The target is a TlpA family protein disulfide reductase from Carboxylicivirga, a relative of thioredoxin. The site addressed here by a nanobody is made mostly of loops and helices, where aromatic and aliphatic side chains lie among polar groups and accessible backbone.

Target sequence: MLAQEVENITISQLKERVAAGADTLYVINFWATWCHPCVEELPIFESDEVQQLGSNLKVLLVSLDFKSQKEKQLLPFLSKRQIKPEVVLLDERNPNEWIDKIDATWSGAIPATVVYHQKKKAFHEGEMDVPSLLELISNVQ

Starting nanobody: DVQLQASGGGSVQAGGSLRLSCVASQNIAGFPFAGWYRQVPGSQRERVALIRGDSPLYAGSVEGRFTISRDNAKNSIYLQMNNLKPEDSAVYYCRAQAYYDYWGQGTQVTVSS

In silico complex, binder last:
Amino acid sequence: MLAQEVENITISQLKERVAAGADTLYVINFWATWCHPCVEELPIFESDEVQQLGSNLKVLLVSLDFKSQKEKQLLPFLSKRQIKPEVVLLDERNPNEWIDKIDATWSGAIPATVVYHQKKKAFHEGEMDVPSLLELISNVQ
Amino acid sequence: DVQLQASGGGSVQAGGSLRLSCVASQNIAGFPFAGWYRQVPGSQRERVALIRGDSPLYAGSVEGRFTISRDNAKNSIYLQMNNLKPEDSAVYYCRAQAYYDYWGQGTQVTVSS
Repeated sequence: MLAQEVENITISQLKERVAAGADTLYVINFWATWCHPCVEELPIFESDEVQQLGSNLKVLLVSLDFKSQKEKQLLPFLSKRQIKPEVVLLDERNPNEWIDKIDATWSGAIPATVVYHQKKKAFHEGEMDVPSLLELISNVQ
Repeated sequence: DVQLQASGGGSVQAGGSLRLSCVASQNIAGFPFAGWYRQVPGSQRERVALIRGDSPLYAGSVEGRFTISRDNAKNSIYLQMNNLKPEDSAVYYCRAQAYYDYWGQGTQVTVSS
């Protein structure tokens, strides 16, 4: 079974990717393998209702697992759970900036989801279900 | 199940110092996230200081004056608060997140001019 490759990324690089995405609807979820409610909600990002939003949808799962635990914890978790959306590992060490770069109201806890579309943004902290994710997406369409 | 007990609050004059402690009922050495938050009545709880692994993050209003640390051997999270100002008056809450999200009960800090 092939393990997914996981790029290390900074918040600035994440925002550059979003800015380059033109008309792409980005659904970006911050999670970690150690976070029970994060793991419980992961299937909503692959739900039929979300995937039916169109071909310009990009789901990106941003792991807050420690970089030192990537090989022994994150990669095996992704393989065992057969996680299909792209996963990147946050490798951000700049204090006091990266959480606020996503949303000033963010407490820093996970799960948290931000959606971007055509320079609109909506943010939600906490576990979601499919209806609440669709509502969050509607705020940027 | 983890319980967090916050302590160390009190009354101090402006310019003074306090050290807040948060003791966990179980081992938190592996907890990836811990932090301190504060709340003034009628306002939302605001982030003060976080520590993720060994990397601290501070709110701009407290940077240079407050220091978050943890002592995994004592299952404790600390907030050293120096050069306190009246606007630092609040109830301070510790938080730790791992499998579940845990909050302390709060400790009152009152800074008089």

All structures and binding outcomes here were computed, and none was measured. Numbering runs sequentially along each chain and follows no antibody scheme. Target residues are marked as such, and all others are the nanobody's.

In the starting model, CDR1 lay against target W34, F66 and G108, CDR2 reached target L64 and the stretch from P95 to I99, and CDR3 met target W34, H36 and I110. The framework also took part, with Y37 hydrogen-bonded to the backbone of target S107 and R47 salt-bridged to target D100.

The first candidate changed Y to E at position 99 in CDR3. The tyrosine had rested on target H36, making a backbone-to-backbone hydrogen bond and a further hydrogen bond with it. The calculation favored the mutation, and it became the running best. Glutamate kept only the backbone bond, while R52 lost its packing against target L64. The ring therefore seemed dispensable, though these contacts do not explain the gain.

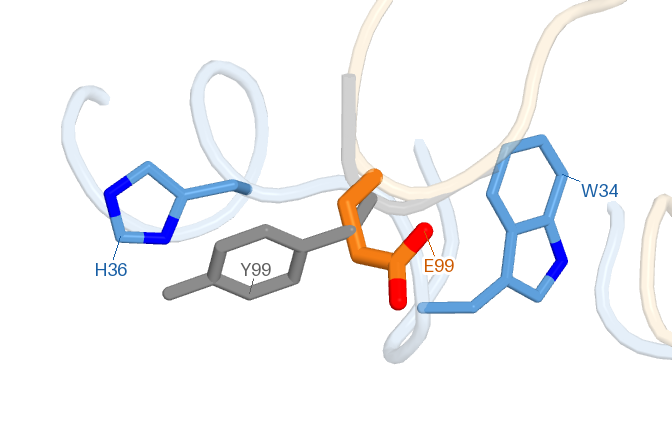
Y to E at position 99, with the old side chain in gray, the new one in orange, and target W34 and H36 in blue. The close-ups each come from a single predicted structure, whose polar contacts are dashed; the text goes by what most predictions agree on, which may be fewer bonds.

Next came R to F at position 52 and G to D at position 53 in CDR2, with A to G at position 98 in CDR3. R52 had bonded to the backbone of target L64 and leaned on target F66, which G53 grazed, while A98 brushed target W34 and C35. The candidate was strongly disfavored. It yielded no reliable binding arrangement, so no single mutation could be blamed.

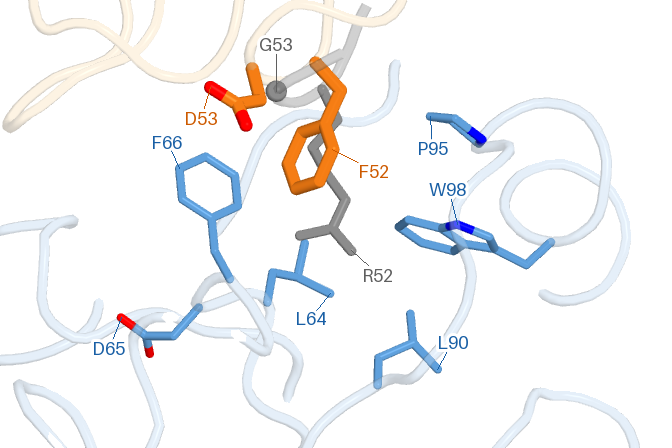
R to F at position 52 and G to D at position 53, near target L64, F66 and W98.

G to D at position 53 was then tried alone, replacing the glycine that skimmed target F66. The calculation disfavored it. Aspartate did pack against that ring, but placing a charge beside a nonpolar surface may have cost more than the contact returned in this setting.

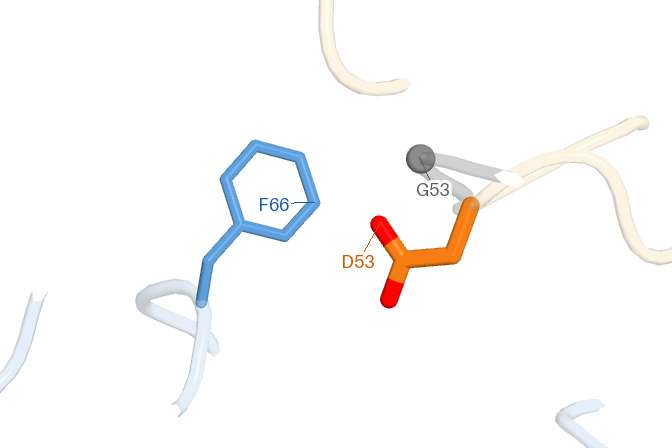
G to D at position 53, beside target F66.

In CDR3, Q to M at position 97 was paired with Y to Q at position 100. Q97 had lain against target W34 and A109 and bonded to the backbone of target I110, and Y100 had rested on target H36. This pair was heavily disfavored, and the model could not place it with confidence. Methionine lacks glutamine's hydrogen-bonding amide and glutamine lacks tyrosine's ring, so either loss could have mattered.

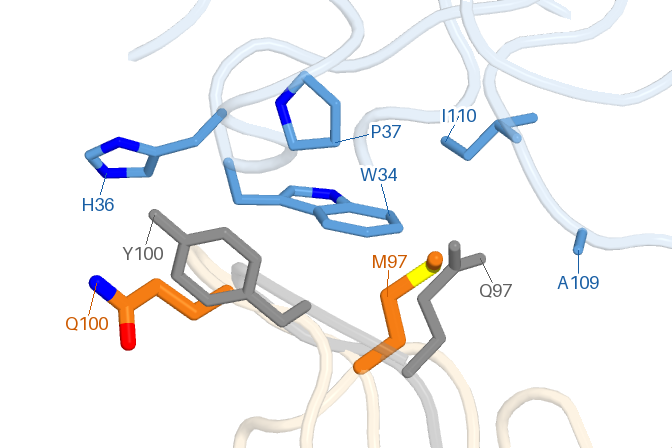
Q to M at position 97 and Y to Q at position 100, with target W34, H36, A109 and I110.

Another candidate combined R to W at position 52, S to V at position 55 in CDR2, and E to Y at position 99. R52 had engaged target L64 and F66, S55 had touched target P95, and E99 had held the backbone of target H36. The calculation disfavored it by a wide margin and gave no dependable complex. Since the starting design had accommodated Y99, suspicion fell more on the CDR2 pair.

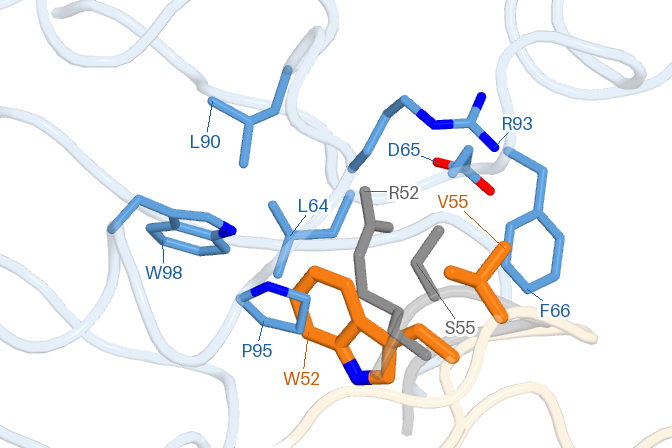
R to W at position 52 and S to V at position 55, among target L64, F66, P95 and W98.

G to D at position 53 appeared again, alongside R to H at position 95 and Y to L at position 100 in CDR3. G53 had grazed target F66 and Y100 had leaned on target H36, while R95 had hydrogen-bonded to target S107 and formed a salt bridge with target E125. The set was strongly disfavored, leaving the binding geometry uncertain. Histidine, shorter and mostly neutral, would probably struggle to keep that salt bridge, though its effect was not isolated.

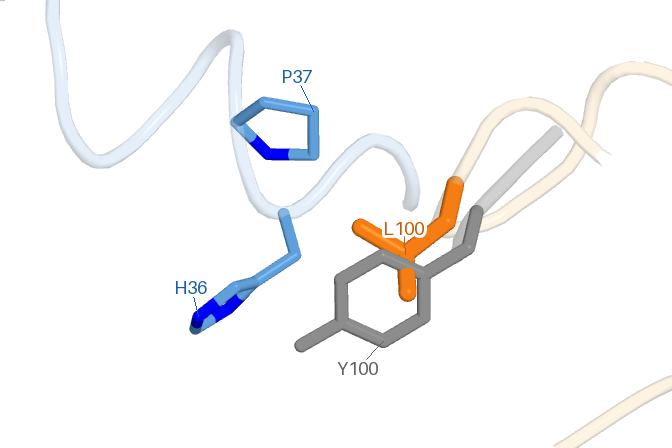
Y to L at position 100, next to target H36 and P37.

The following candidate shrank a side chain in each CDR: F to L at position 33, L to A at position 57, and A to G at position 98. F33 had covered target G108, L57 had touched target N96 and I99, and A98 had brushed target W34 and C35. The calculation favored the trio, and all were carried forward. L33 now met target W34 and A57 met target W98, while G98 remained marginal. L50 gained contact with target I99 and G108, and R52 with target L64, although R47 lost its bond to the backbone of target W106. Less bulk may have let neighboring residues settle closer.

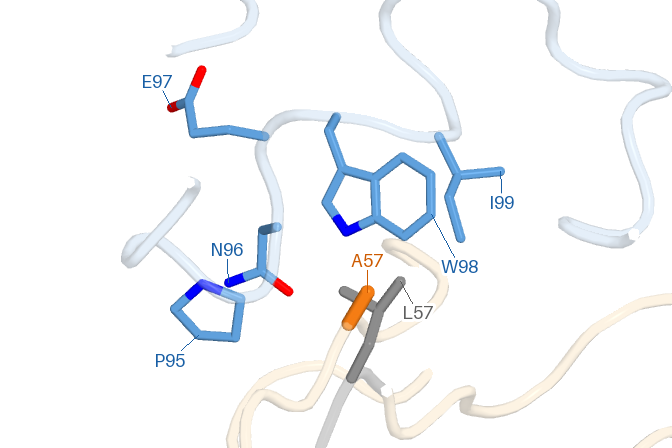
L to A at position 57, facing target P95, N96, W98 and I99.

On that background came Y to H at position 58 in CDR2, G to F at position 98, and E to L at position 99. Y58 had packed against target P95 and shared a backbone bond with it. G98 had only skimmed target W34 and C35, and E99 target W34, H36 and P37. The result was disfavored. H58 made a backbone bond to target N96, F98 met target W34, and L99 bonded to the backbone of target W34 and H36. However, L33, L50 and R52 each lost a contact, suggesting that the CDR3 gains came at the expense of fit elsewhere.

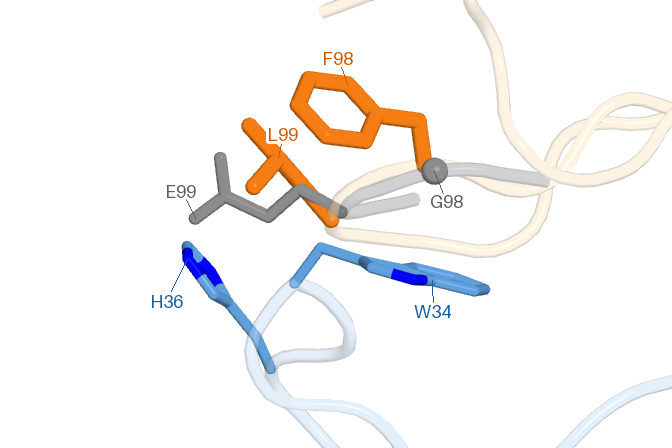
G to F at position 98 and E to L at position 99, with target W34 and H36.

A candidate confined to CDR2 made R to F at position 52, G to D at position 53, and S to Y at position 55. R52 had touched target L64 and L90 and bonded to their backbones, whereas G53 had scarcely reached target F66, and S55 target E92. Favored by the calculation, it became the running best. F52 nestled against target W34, L64 and W98, D53 met target F66, and Y55 lay along target R93, N94 and P95. Phenylalanine plausibly suited that hydrophobic cluster. Yet F52, D53 and G98 together had been strongly disfavored earlier, so their value apparently depended on Y55, the smaller residues at 33 and 57, or both.

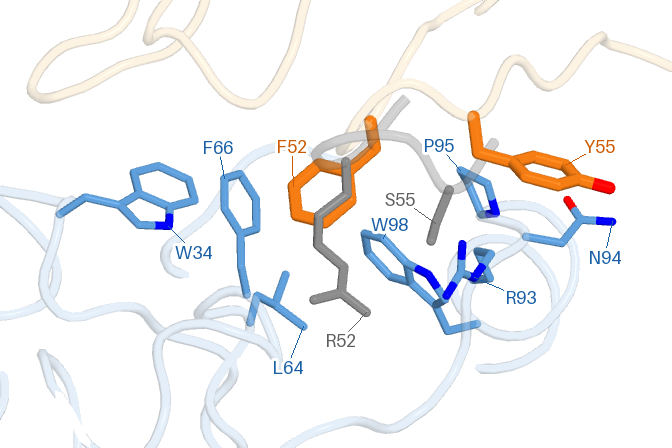
R to F at position 52 and S to Y at position 55, with target W34, L64, R93, N94, P95 and W98.

The same loop then received F to W at position 52, D to G at position 54, and Y to G at position 55. F52 and Y55 had made the contacts just described, and D54 had no lasting partner. The calculation strongly disfavored this version and found no convincing placement. Tryptophan may have been too large, or the glycines may have loosened the loop while removing the tyrosine's packing.

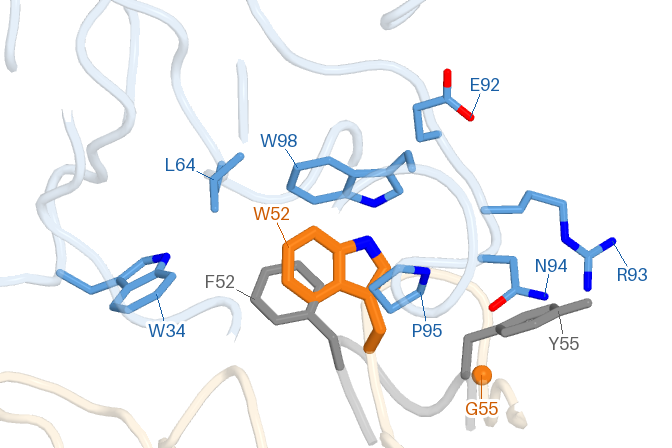
F to W at position 52 and Y to G at position 55, near target W34, L64, R93 and W98.

In CDR1, A to D at position 29 came with A to L at position 34. Neither alanine had been in steady contact with the target. The pair was favored and joined the running best. The new residues made no steady contact either. R47 traded its regained bond to the backbone of target W106 for one to target N96, and L50 left target I99. Any benefit was presumably indirect, as the contacts do not account for it.

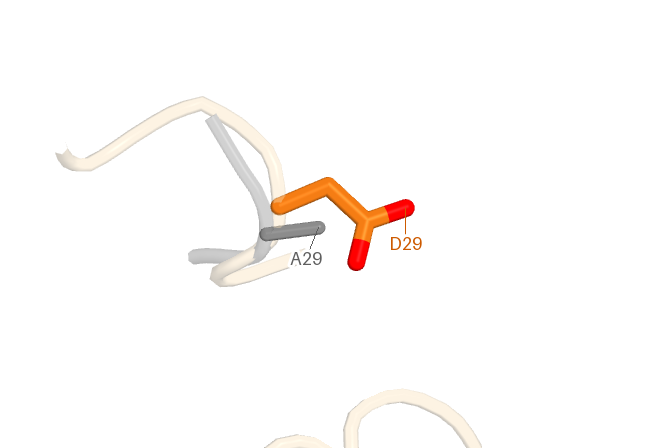
A to D at position 29, with no target residue close enough to be drawn.

P to L at position 32 in CDR1 was tested with E to R at position 99. The proline had sat against target W34 and F66, and the glutamate had packed against target H36 while holding its backbone. The calculation sharply disfavored the pair, and no trustworthy complex emerged. Losing proline's rigidity or reversing the charge at 99 could each have been responsible.

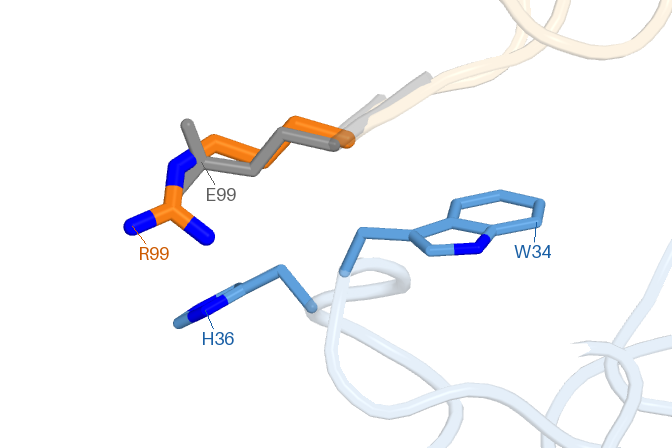
E to R at position 99, beside target W34 and H36.

Then came P to M at position 32 and D to W at position 53. P32 had touched target W34 and F66, while D53 had met target F66 and by now formed a salt bridge with target R93. This candidate was strongly disfavored. M32 reached target W34 and I110, and W53 covered target W34 and F66, but the salt bridge was gone and F52 lost target F66. The larger side chains may have crowded an already occupied patch.

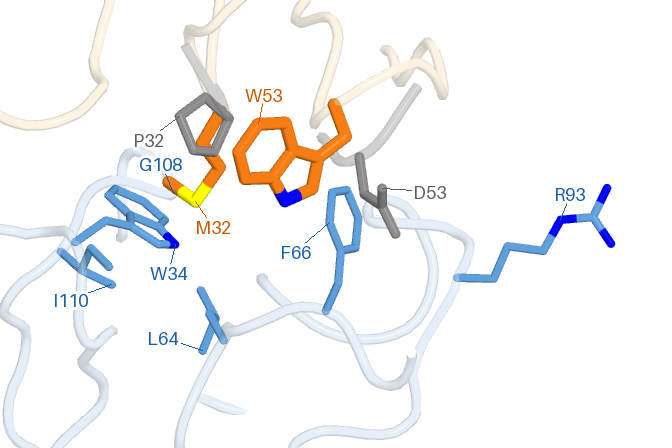
P to M at position 32 and D to W at position 53, among target W34, F66, R93 and I110.

F to L at position 52 and Y to Q at position 55 replaced two CDR2 rings. F52 had contacted target L64, F66 and W98, and Y55 target R93 and N94. The calculation disfavored the exchange. L52 touched target P95 and W98, and Q55 only target P95, while P32 lost target F66 and D53 lost its salt bridge. The rings, taken together, probably held the loop in a better position.

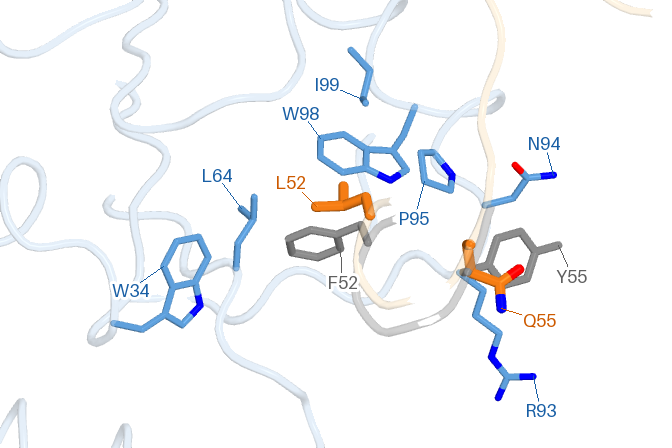
F to L at position 52 and Y to Q at position 55, with target L64, R93, N94, P95 and W98.

A further candidate joined P to M at position 32, D to K at position 53, and Y to S at position 100. P32 had rested on target W34 and F66, D53 had engaged target F66 and R93, and Y100 had both packed against and hydrogen-bonded to target H36. It was heavily disfavored, with no clear binding mode. Lysine might have been repelled by target R93, though the loss of proline or tyrosine could also explain the result.

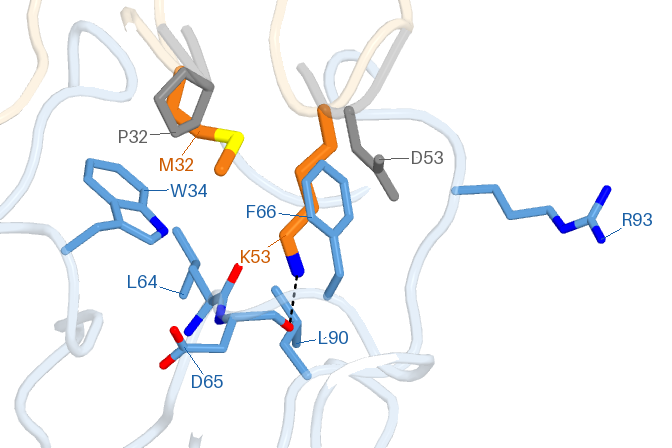
D to K at position 53 and P to M at position 32, near target W34, F66 and R93.

L to F at position 33 and A to L at position 57 restored two starting residues, together with Y to G at position 55. L33 had touched target G108, A57 target P95, and Y55 target R93 and N94. The calculation strongly disfavored the combination and could not settle on a complex. This echoed the second candidate, reinforcing the inference that F52, D53 and G98 needed support from at least one of these positions.

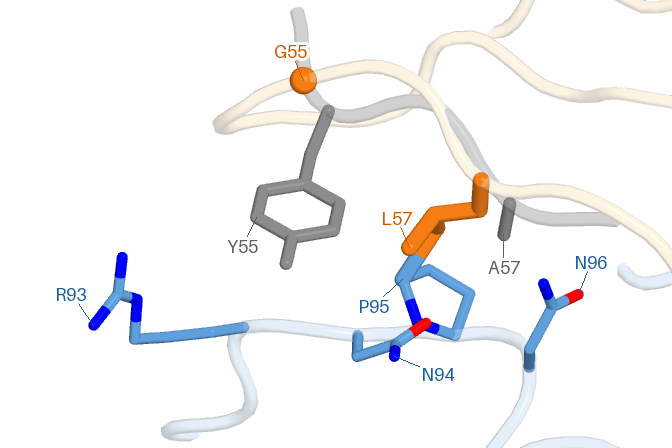
A to L at position 57 and Y to G at position 55, along target R93, N94, P95 and N96.

The overall best was the candidate that added D29 and L34 to the earlier L33, F52, D53, Y55, A57, G98 and E99. The calculation favored it far above the start, and its predicted interface was confident.

Final nanobody: DVQLQASGGGSVQAGGSLRLSCVASQNIDGFPLLGWYRQVPGSQRERVALIFDDYPAYAGSVEGRFTISRDNAKNSIYLQMNNLKPEDSAVYYCRAQGEYDYWGQGTQVTVSS

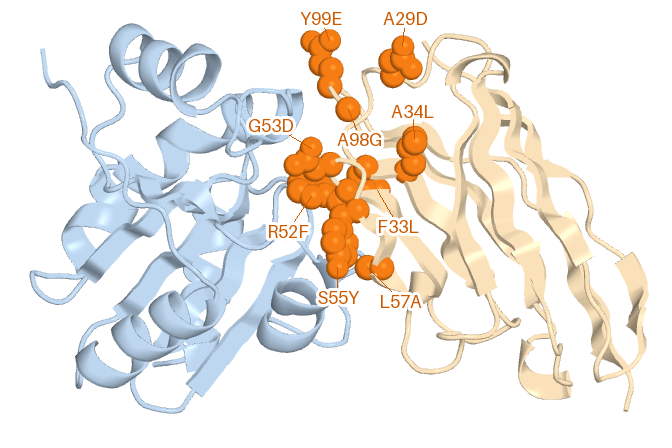
The whole final complex, with the target in pale blue, the nanobody in pale orange, and side chains that differ from the start as orange spheres.

For this target, the predictions favor covering its hydrophobic W34, L64, F66 and W98 with a compact proline at binder position 32 and a phenylalanine at 52. They favor F52 as part of a package, with tyrosine at 55 along target R93 and N94, aspartate at 53 opposite target R93, and modest side chains at 33, 57 and 98. The favored designs also keep their polar anchors: Y37 to target S107, R47 to target D100, R95 to target E125, and Q97 to the backbone of target I110. Target H36 is met by a tyrosine at 100 and by the backbone at 99, where glutamate is preferred to tyrosine.

The predictions argue against introducing D53 alone, and against combinations that put tryptophan at 52, put bulk or positive charge at 53, remove the ring at 55, or replace P32, R95, Q97 or Y100. Most of those warnings come from grouped mutations, so they apply more firmly to the combinations than to any one residue.